A surface that sets several acidic side chains beside an exposed tyrosine and an arginine poses a mixed chemical problem: a binder must accommodate both signs of charge and an aromatic ring within a small area. The site lies mainly along a helical stretch of the addiction module toxin RelE, and the binder is a nanobody. All structures and binding outcomes here come from computation, not experiment.

Target sequence: MSEASGYKPIVWVASTKRDLKEMPEDIQDEVGYALEQVQRGETPDSAEPLHGKLSGVFEIKADDEDGATYRTIYTTKIGDVIYALDAFKKKSKTGLSTPKTDLDRVEQRLKWAREHHAKQK

Starting nanobody: QVQLVESGGGLVQVGGSLRLSCVVSGSIRRKSVLGWYRQAPGKRREMVADIFGSDRTNYAGSVKGRFTISRDNAKKTSYLQMNNVKPEDTGVYYCRLFQGEDYWGQGTQVTVSS

Computed backbone of the complex, before any changes:
């Protein structure tokens, strides 16, 4: 039996759904389940908040067997839906932060999500 | 091809303990998630506990500190140890396997009596 209705729907921004589907199966399974937790109103243990211009945005971190790190970016702070903003493999280890190009892309998609929601009212 | 069979349900007194088992037949992916859900009459099925391939766990607030989920990958088995049970724990408990798709068992009844 599938989960009951009442889960928040996901709005997949830009290529996010395709990008996630291209990741290793292990990552898809882990991220897919984490997103289901979000749909139930939970915050997965693998999710961490972002800050600054991306306040209200969360990233799910998932590592494969080889130590490569994958990020899935989402927010629940816009309307009654989940905006899945981005999914990517971390291209380099830059210490403590996500690379600037990834942050810029997420910021642009967050702007799109806010505009999208505003048009739904 | 993937089947889940729960066992261990039954009658248990308030404050007592019960251990549920779920045996998976078929293939399990390394990062699959095994879980336990429950449904009381007239209510929606709710998550009780999850355990990831990494052994990381997640619990519903109503059972945290009383229930413990574990998995034995060699036996393809998930366990739910239910301690200090309460009347509101009564319901049908379902084992779940998520690995790209959902697989569910047929459920095992747990009845908490005073």
């Amino acid at each position: 039996m599938s989960e009951a209705s009442g889960y928040k729907p996901i709005v997949w921004v830009a290529s996010t759904k395709r990008d996630l589907k291209e990741m290793p199966e292990d990552i898809q399974d882990e991220v897919g389940y984490a997103l289901e937790q979000v749909q139930r109103g939970e915050t997965p243990d693998s999710a961490e908040p972002l800050h600054g211009k991306l306040s209200g945005v969360f990233e799910i971190k998932a590592d494969d067997e080889d130590g490569a790190t994958y990020r899935t970016i989402y927010t629940t702070k816009i309307g009654d839906v989940i905006y899945a903003l981005d999914a990517f493999k971390k291209k380099s280890k830059t210490g403590l932060s996500t690379p600037k190009t990834d942050l810029d892309r997420v910021e642009q998609r967050l702007k799109w999500a806010r505009e999208h929601h505003a048009k739904q009212k | 091809q993937v089947q889940l069979v729960e066992s261990g349900g039954g009658l248990v007194q308030v404050g007592g303990s019960l251990r549920l088992s779920c045996v998976v037949s078929g293939s399990i992916r390394r990062k699959s998630v095994l879980g336990w859900y429950r449904q009381a009459p007239g209510k929606r099925r709710e998550m009780v506990a999850d355990i990831f391939g990494s052994d990381r766990t997640n619990y519903a607030g109503s059972v945290k500190g009383r229930f413990t989920i574990s998995r034995d990958n060699a036996k393809k088995t998930s366990y739910l140890q239910m301690n200090n049970v309460k009347p509101e724990d009564t319901g049908v408990y379902y084992c779940r396997l998520f690995q790209g798709e959902d697989y569910w068992g047929q459920g095992t009844q747990v009845t908490v009596s005073s």

Numbering is sequential along each chain and follows no antibody scheme. Every swap is made in the nanobody, on the best design so far, called the template.

Trial 1 swaps Asp50 to Arg in CDR2, and predicted binding is weaker. Asp50 packs and hydrogen-bonds against the target's Tyr33 and forms a salt bridge with its Arg40. The variant has no reliable pose, but a long cation is plausibly a poor substitute for a short anion here.

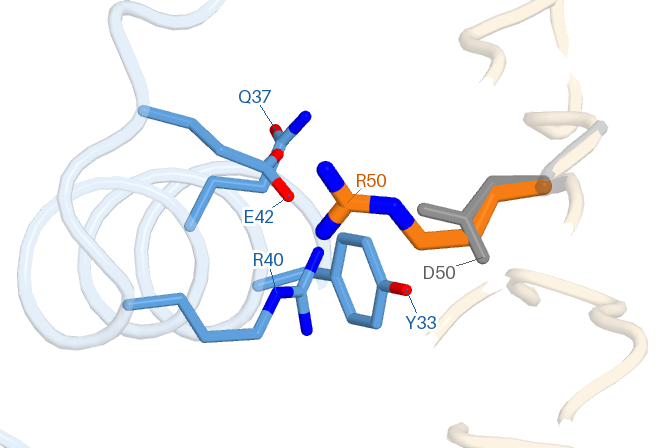
Asp50 to Arg overlaid on the template's pose near target Tyr33 and Arg40, with the old side chain gray, the new one orange and target residues blue. These views use one predicted model apiece and draw its polar contacts as dashes; the discussion ignores those that don't recur across predictions.

Trial 2 combines Arg30 to Ile in CDR1 with Phe52 to Tyr in CDR2, and is expected to hurt. Arg30 pairs with the target's Asp26 and Glu65, which isoleucine cannot do, while Phe52 rests on target Tyr33. No dependable pose emerges, and either swap could be responsible.

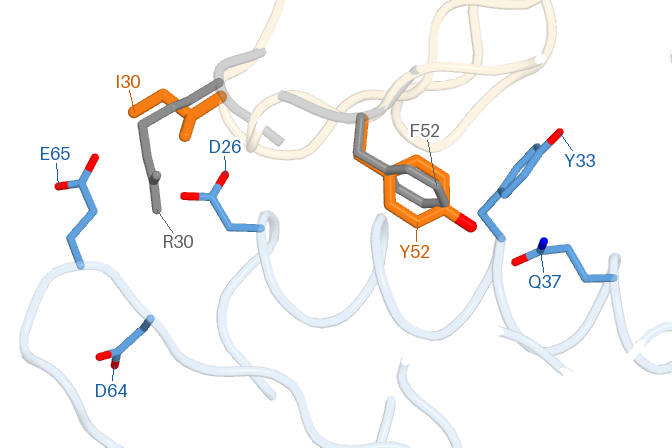
Arg30 to Ile and Phe52 to Tyr overlaid on the template's pose, with target Asp26, Tyr33 and Glu65.

In trial 3, Phe98 to Met in CDR3 is computed to be unfavorable. The ring lies against the target's Asp29, Gly32 and Tyr33. Methionine leaves the pose uncertain, so the contacts cannot explain the loss.

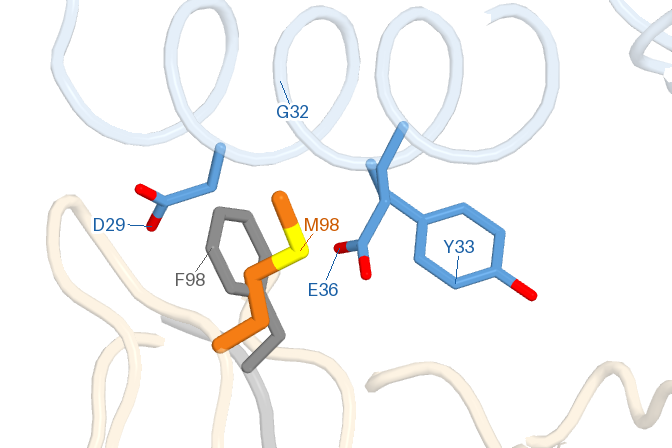
Phe98 to Met beside target Asp29, Gly32, Tyr33 and Glu36.

Trial 4 changes Arg96 to Leu in CDR3, and predicted affinity falls. Arg96 forms a salt bridge with the target's Glu36, though it also sits near the like-charged Arg40. The variant cannot be placed with confidence, suggesting that the bridge is worth more than relief from that repulsion.

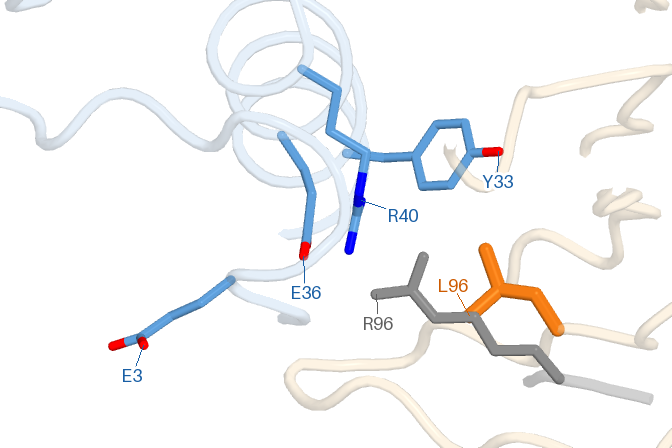
Arg96 to Leu near target Glu36 and Arg40.

Trial 5 joins Lys31 to Arg in CDR1 with Phe52 to Ile, and predicted binding is much stronger. Arg31 keeps the lysine's packing on target Asp26, salt bridge to Glu30 and hydrogen bond to the Asp63 backbone, and adds a salt bridge to Asp26. Its broad guanidinium group may be better at spanning two carboxylates. Ile52 still packs on target Tyr33, while the binder's Phe98 loses touch with target Asp29. The credit cannot be divided, and both swaps enter the template.

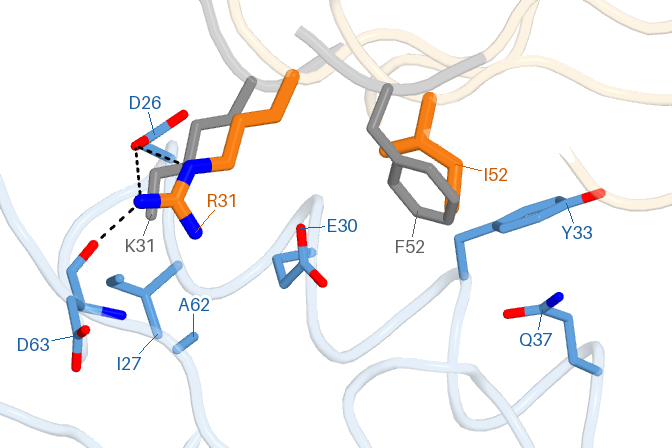
Lys31 to Arg and Phe52 to Ile, with target Asp26, Glu30, Tyr33 and Asp63.

In trial 6, Asp50 to Asn with Arg96 to Glu is predicted to be severely damaging. No reliable pose is found. Asparagine removes the charge that pairs with target Arg40, and glutamate puts an acid where target Glu36 had a cationic partner, so two salt bridges are probably forfeited.

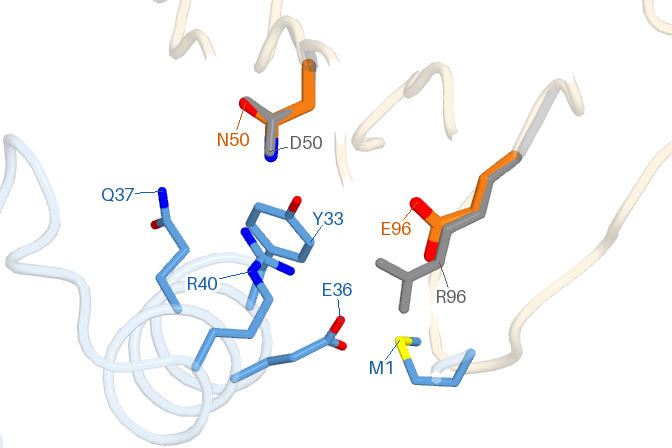
Asp50 to Asn and Arg96 to Glu overlaid on the template's pose, with target Tyr33, Glu36 and Arg40.

Trial 7 pairs Leu34 to Met in CDR1 with Arg56 to Lys in CDR2, and is expected to hurt. Neither residue at position 34 touches the target consistently. Arg56 bridges the target's Glu30 and Asp45, whereas lysine holds neither, and the binder's Arg31 also loses its bridge to Asp26. Positive charge alone may be insufficient at position 56.

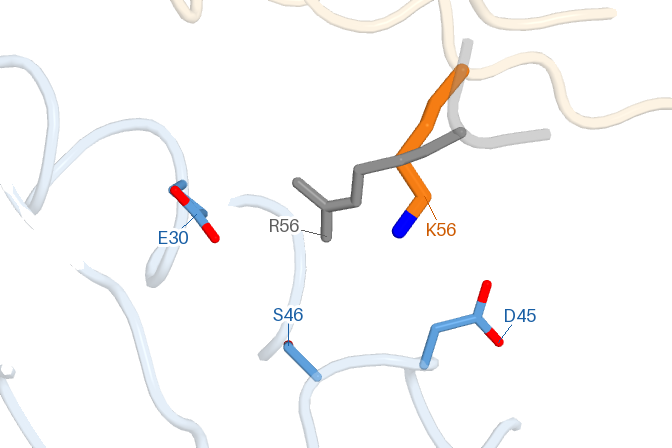
Arg56 to Lys near target Glu30 and Asp45.

Trial 8 makes Arg31 to Lys and Val33 to Ile, both in CDR1, and predicted affinity falls sharply. The first swap undoes the arginine that bridges target Asp26 and Glu30; the second enlarges a side chain already touching target Tyr33. With the pose uncertain, their effects cannot be separated.

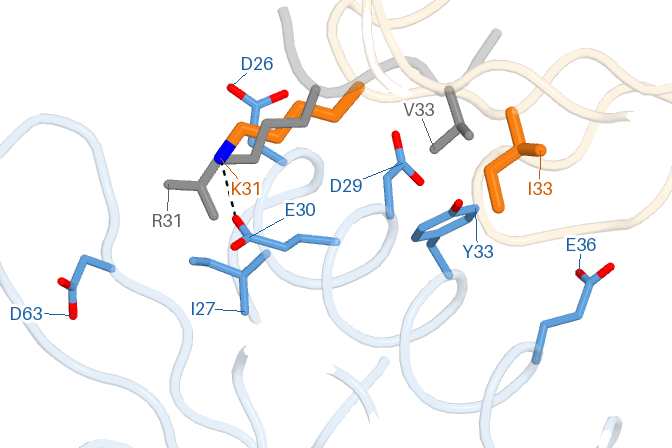
Arg31 to Lys and Val33 to Ile, with target Asp26, Glu30 and Tyr33.

In trial 9, Arg31 to Lys with Phe98 to Leu is computed to be highly unfavorable. Leucine replaces a ring that packs on target Tyr33, and again no pose is dependable. Two large losses that share Lys31 point toward arginine there, although each involves a second swap.

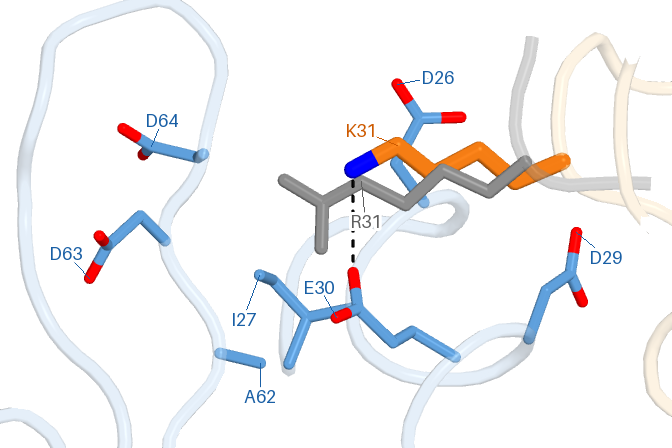
Arg31 to Lys among target Asp26, Glu30 and Asp63.

Trial 10 makes Phe98 to Met and Asp102 to Thr, both in CDR3, and is predicted to be advantageous. Phe98 packs only on the target's Tyr33 in this template, whereas Met98 reaches Gly32, Tyr33 and Glu36, perhaps because a flexible chain can follow the helix surface. Asp102 only grazes target Met1, and Thr102 makes no lasting contact. The binder's Asn58 gains hydrogen bonds to target Tyr33 and Glu42, while its Arg56 loses the bridge to Asp45. Since methionine alone is unfavorable in trial 3, the gain may depend on Thr102 or on the swaps from trial 5. Both new residues are carried forward.

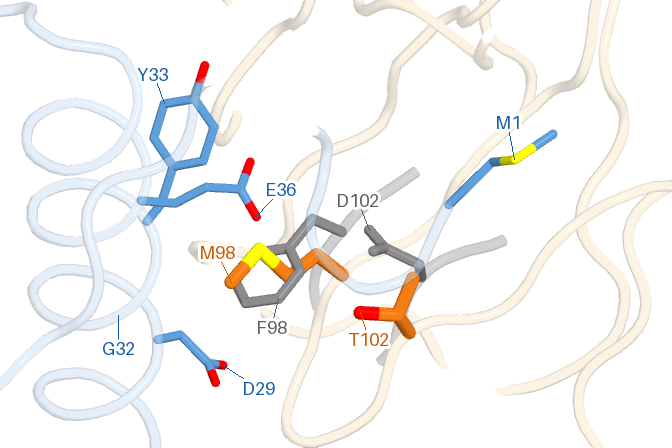
Phe98 to Met and Asp102 to Thr, with target Met1, Gly32, Tyr33 and Glu36.

With Arg30 to Lys and Asp50 to Tyr in trial 11, predicted binding is far weaker. Arg30 pairs with target Asp26, and Asp50 hydrogen-bonds to target Tyr33. The variant has no settled pose. Lysine at least preserves the charge, so the bulky, neutral tyrosine is the likelier culprit, though this is not isolated.

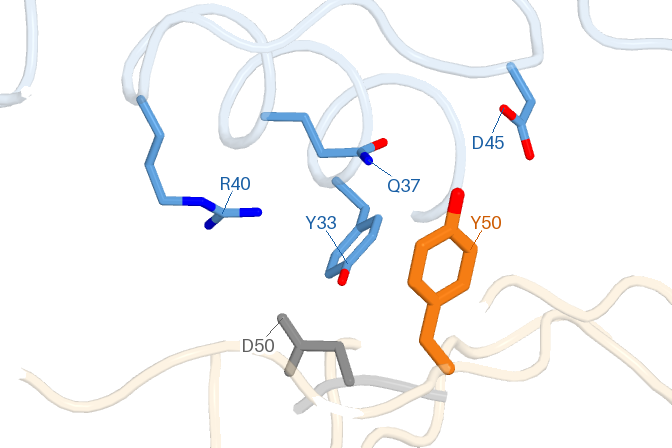
Asp50 to Tyr near target Tyr33, Gln37 and Arg40.

Trial 12 swaps Asn58 to Phe in CDR2, and predicted affinity rises. Hydrogen bonds to the target's Tyr33 and Glu42 give way to packing on Tyr33, Gln37 and Asp45. The binder's framework Met47 also packs on target Arg40, and its Arg56 regains the bridge to Asp45. Burying more surface under a ring appears to outweigh the lost polar contacts, and Phe58 joins the template.

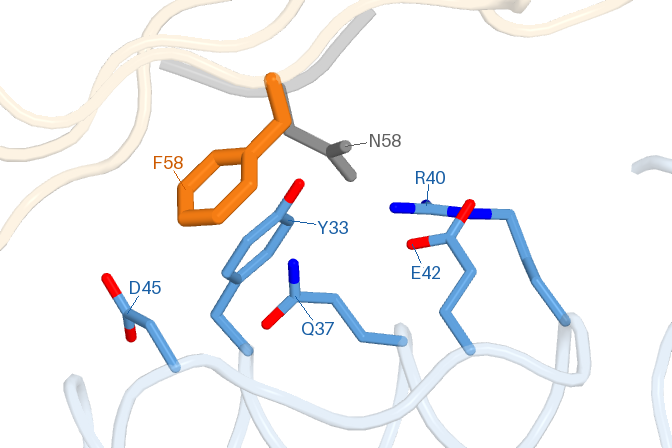
Asn58 to Phe, with target Tyr33, Gln37, Glu42 and Asp45.

In trial 13, Ile52 to Tyr with Arg56 to Gly is expected to hurt badly. Tyr52 still packs on target Tyr33, but glycine gives up the salt bridges to target Glu30 and Asp45, and the binder's Arg31 loses its bridge to Asp26. The missing ion pairs are the more apparent explanation.

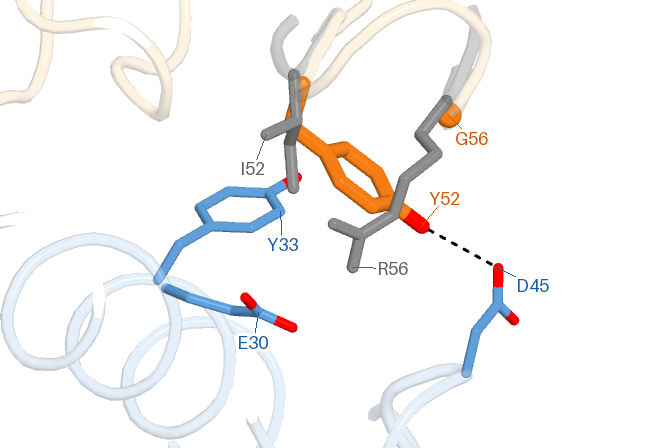
Ile52 to Tyr and Arg56 to Gly, with target Glu30, Tyr33 and Asp45.

Trial 14 combines Asp50 to Phe with Phe58 to Tyr, and is predicted to be very damaging. Phenylalanine can supply neither the hydrogen bond to target Tyr33 nor the bridge to Arg40. No trustworthy pose remains, so the effect of the added hydroxyl at position 58 is unknown.

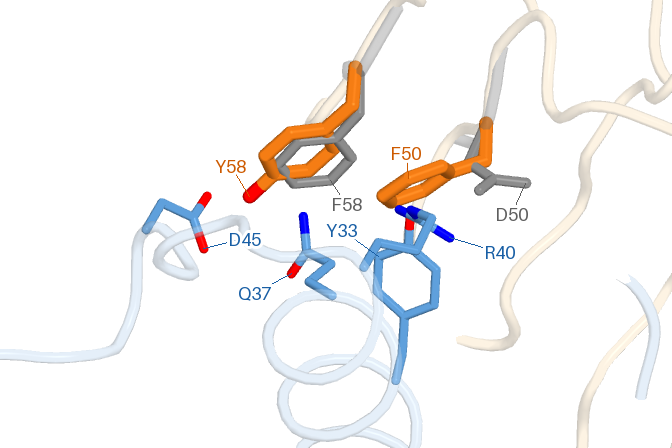
Asp50 to Phe and Phe58 to Tyr overlaid on the template's pose, with target Tyr33, Gln37, Arg40 and Asp45.

For trial 15, Arg29 to Tyr in CDR1 with Asp50 to Glu, predicted affinity drops steeply. Arg29 packs against and forms salt bridges with the target's Glu25 and Asp29, and tyrosine lacks the necessary charge. Glutamate keeps the charge at position 50 but extends it by one carbon. The pose is unresolved, and either change may contribute.

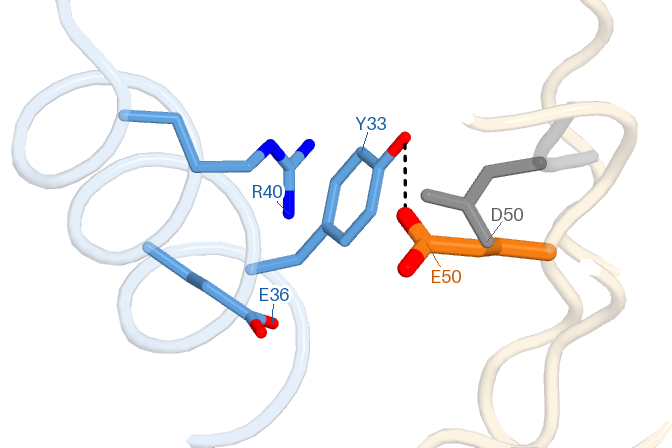
Asp50 to Glu near target Tyr33, Glu36 and Arg40.

Trial 16 makes Arg56 to Glu and, in CDR3, Gln99 to Ile, and is computed to be strongly unfavorable. Position 99 only brushes target Asp29 before and after. Glu56 loses the bridges to target Glu30 and Asp45, which probably repel it, and the binder's Arg31 loses contacts with Asp26 and Glu30. All three variants replacing Arg56 also loosen Arg31, hinting that the two arginines support each other.

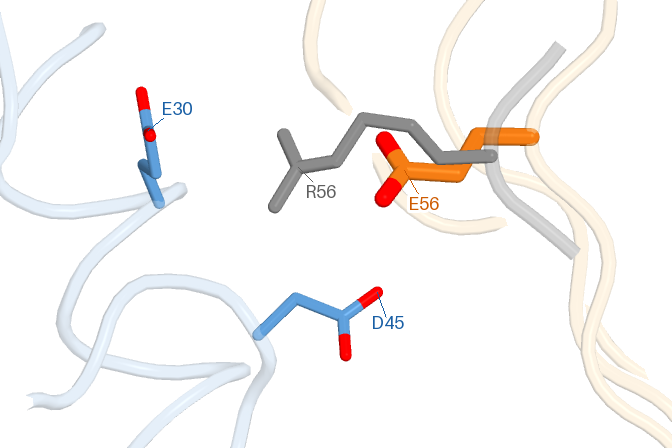
Arg56 to Glu near target Glu30 and Asp45.

In trial 17, Asp50 to Tyr with Arg96 to Val leaves predicted binding much weaker. The swaps remove the charged partners of the target's Arg40 and Glu36, and no credible pose results. This agrees with the separate losses at these positions in trials 1 and 4.

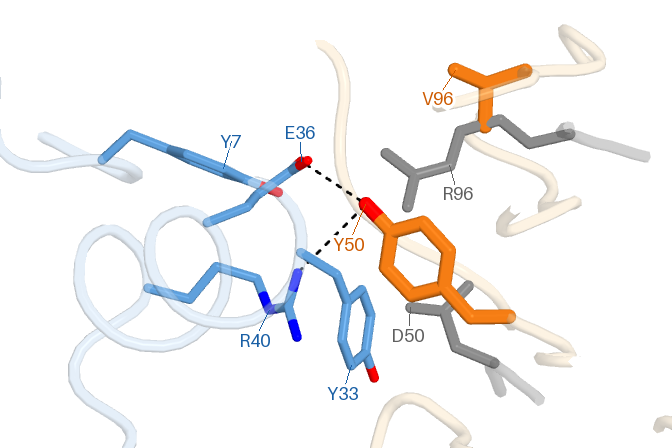
Asp50 to Tyr and Arg96 to Val, with target Tyr33, Glu36 and Arg40.

Trial 18 pairs Val33 to Ser with Asp50 to Glu, and is expected to hurt considerably. Both new residues still touch target Tyr33, but Glu50 makes neither the hydrogen bond to it nor the bridge to Arg40. The binder's Arg31, Tyr37 and Met47 also lose contacts, with target Asp26, Glu36 and Arg40 respectively. Side-chain length seems to matter at position 50, although the smaller, polar serine may share the blame.

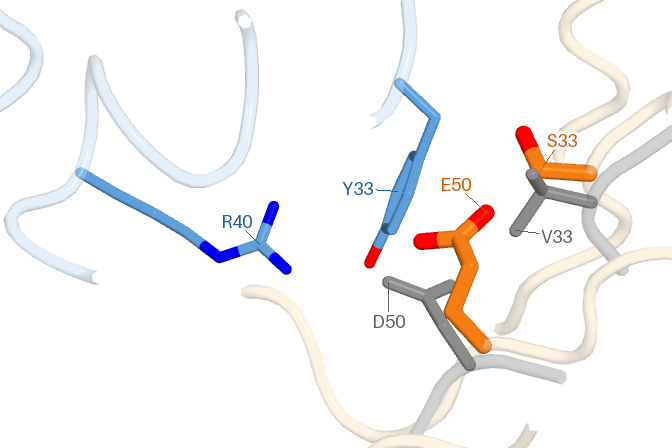
Val33 to Ser and Asp50 to Glu beside target Tyr33 and Arg40.

Trial 19 swaps Val33 to Leu, and predicted affinity falls sharply. Leucine still packs on target Tyr33, and the binder gains peripheral contacts with target Glu65 and Met1. However, its Met47 and Asp50 let go of target Arg40, and its Arg56 loses Asp45. A differently shaped side chain probably shifts the fit around the tyrosine, consistent with the losses in variants carrying isoleucine or serine here.

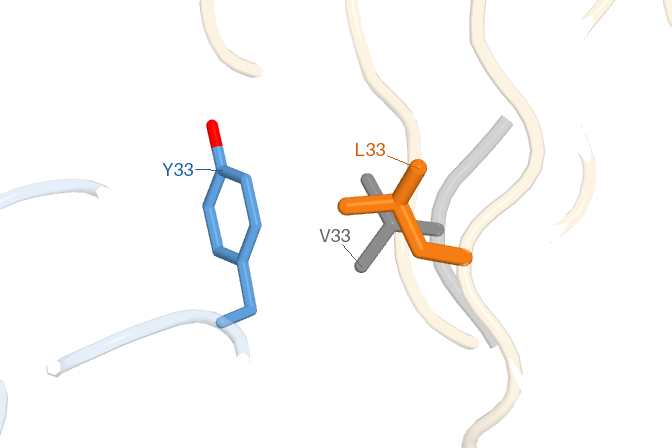
Val33 to Leu against target Tyr33.

The best design is the template from trial 12, carrying Lys31 to Arg, Phe52 to Ile, Asn58 to Phe, Phe98 to Met and Asp102 to Thr. Its interface is modelled with confidence, and its predicted binding is much stronger than that of the starting nanobody.

Final nanobody: QVQLVESGGGLVQVGGSLRLSCVVSGSIRRRSVLGWYRQAPGKRREMVADIIGSDRTFYAGSVKGRFTISRDNAKKTSYLQMNNVKPEDTGVYYCRLMQGETYWGQGTQVTVSS

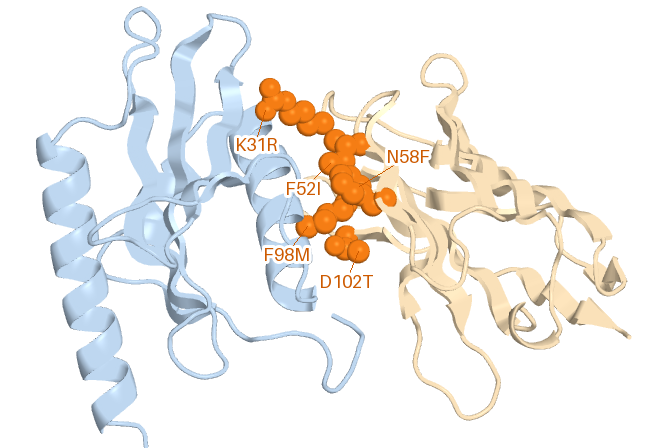
The final complex, with the target pale blue, the binder pale orange and side chains that differ from the start as orange spheres.

The predictions favor a binder that surrounds the target's Tyr33 with closely fitted nonpolar side chains: valine at 33, phenylalanine at 58 and, in the company of the other retained swaps, isoleucine at 52 and methionine at 98. Beside them, they favor a short acid, Asp50, to engage target Tyr33 and Arg40, and Arg96 to pair with target Glu36. The acidic rim formed by the target's Glu25, Asp26, Asp29, Glu30, Asp45 and Glu65 is best met by arginines at binder positions 29, 30, 31 and 56, though this evidence comes from paired swaps. The predictions argue against replacing those arginines, even with lysine, removing the positive charge at 96, changing the length or charge of Asp50, or resizing Val33.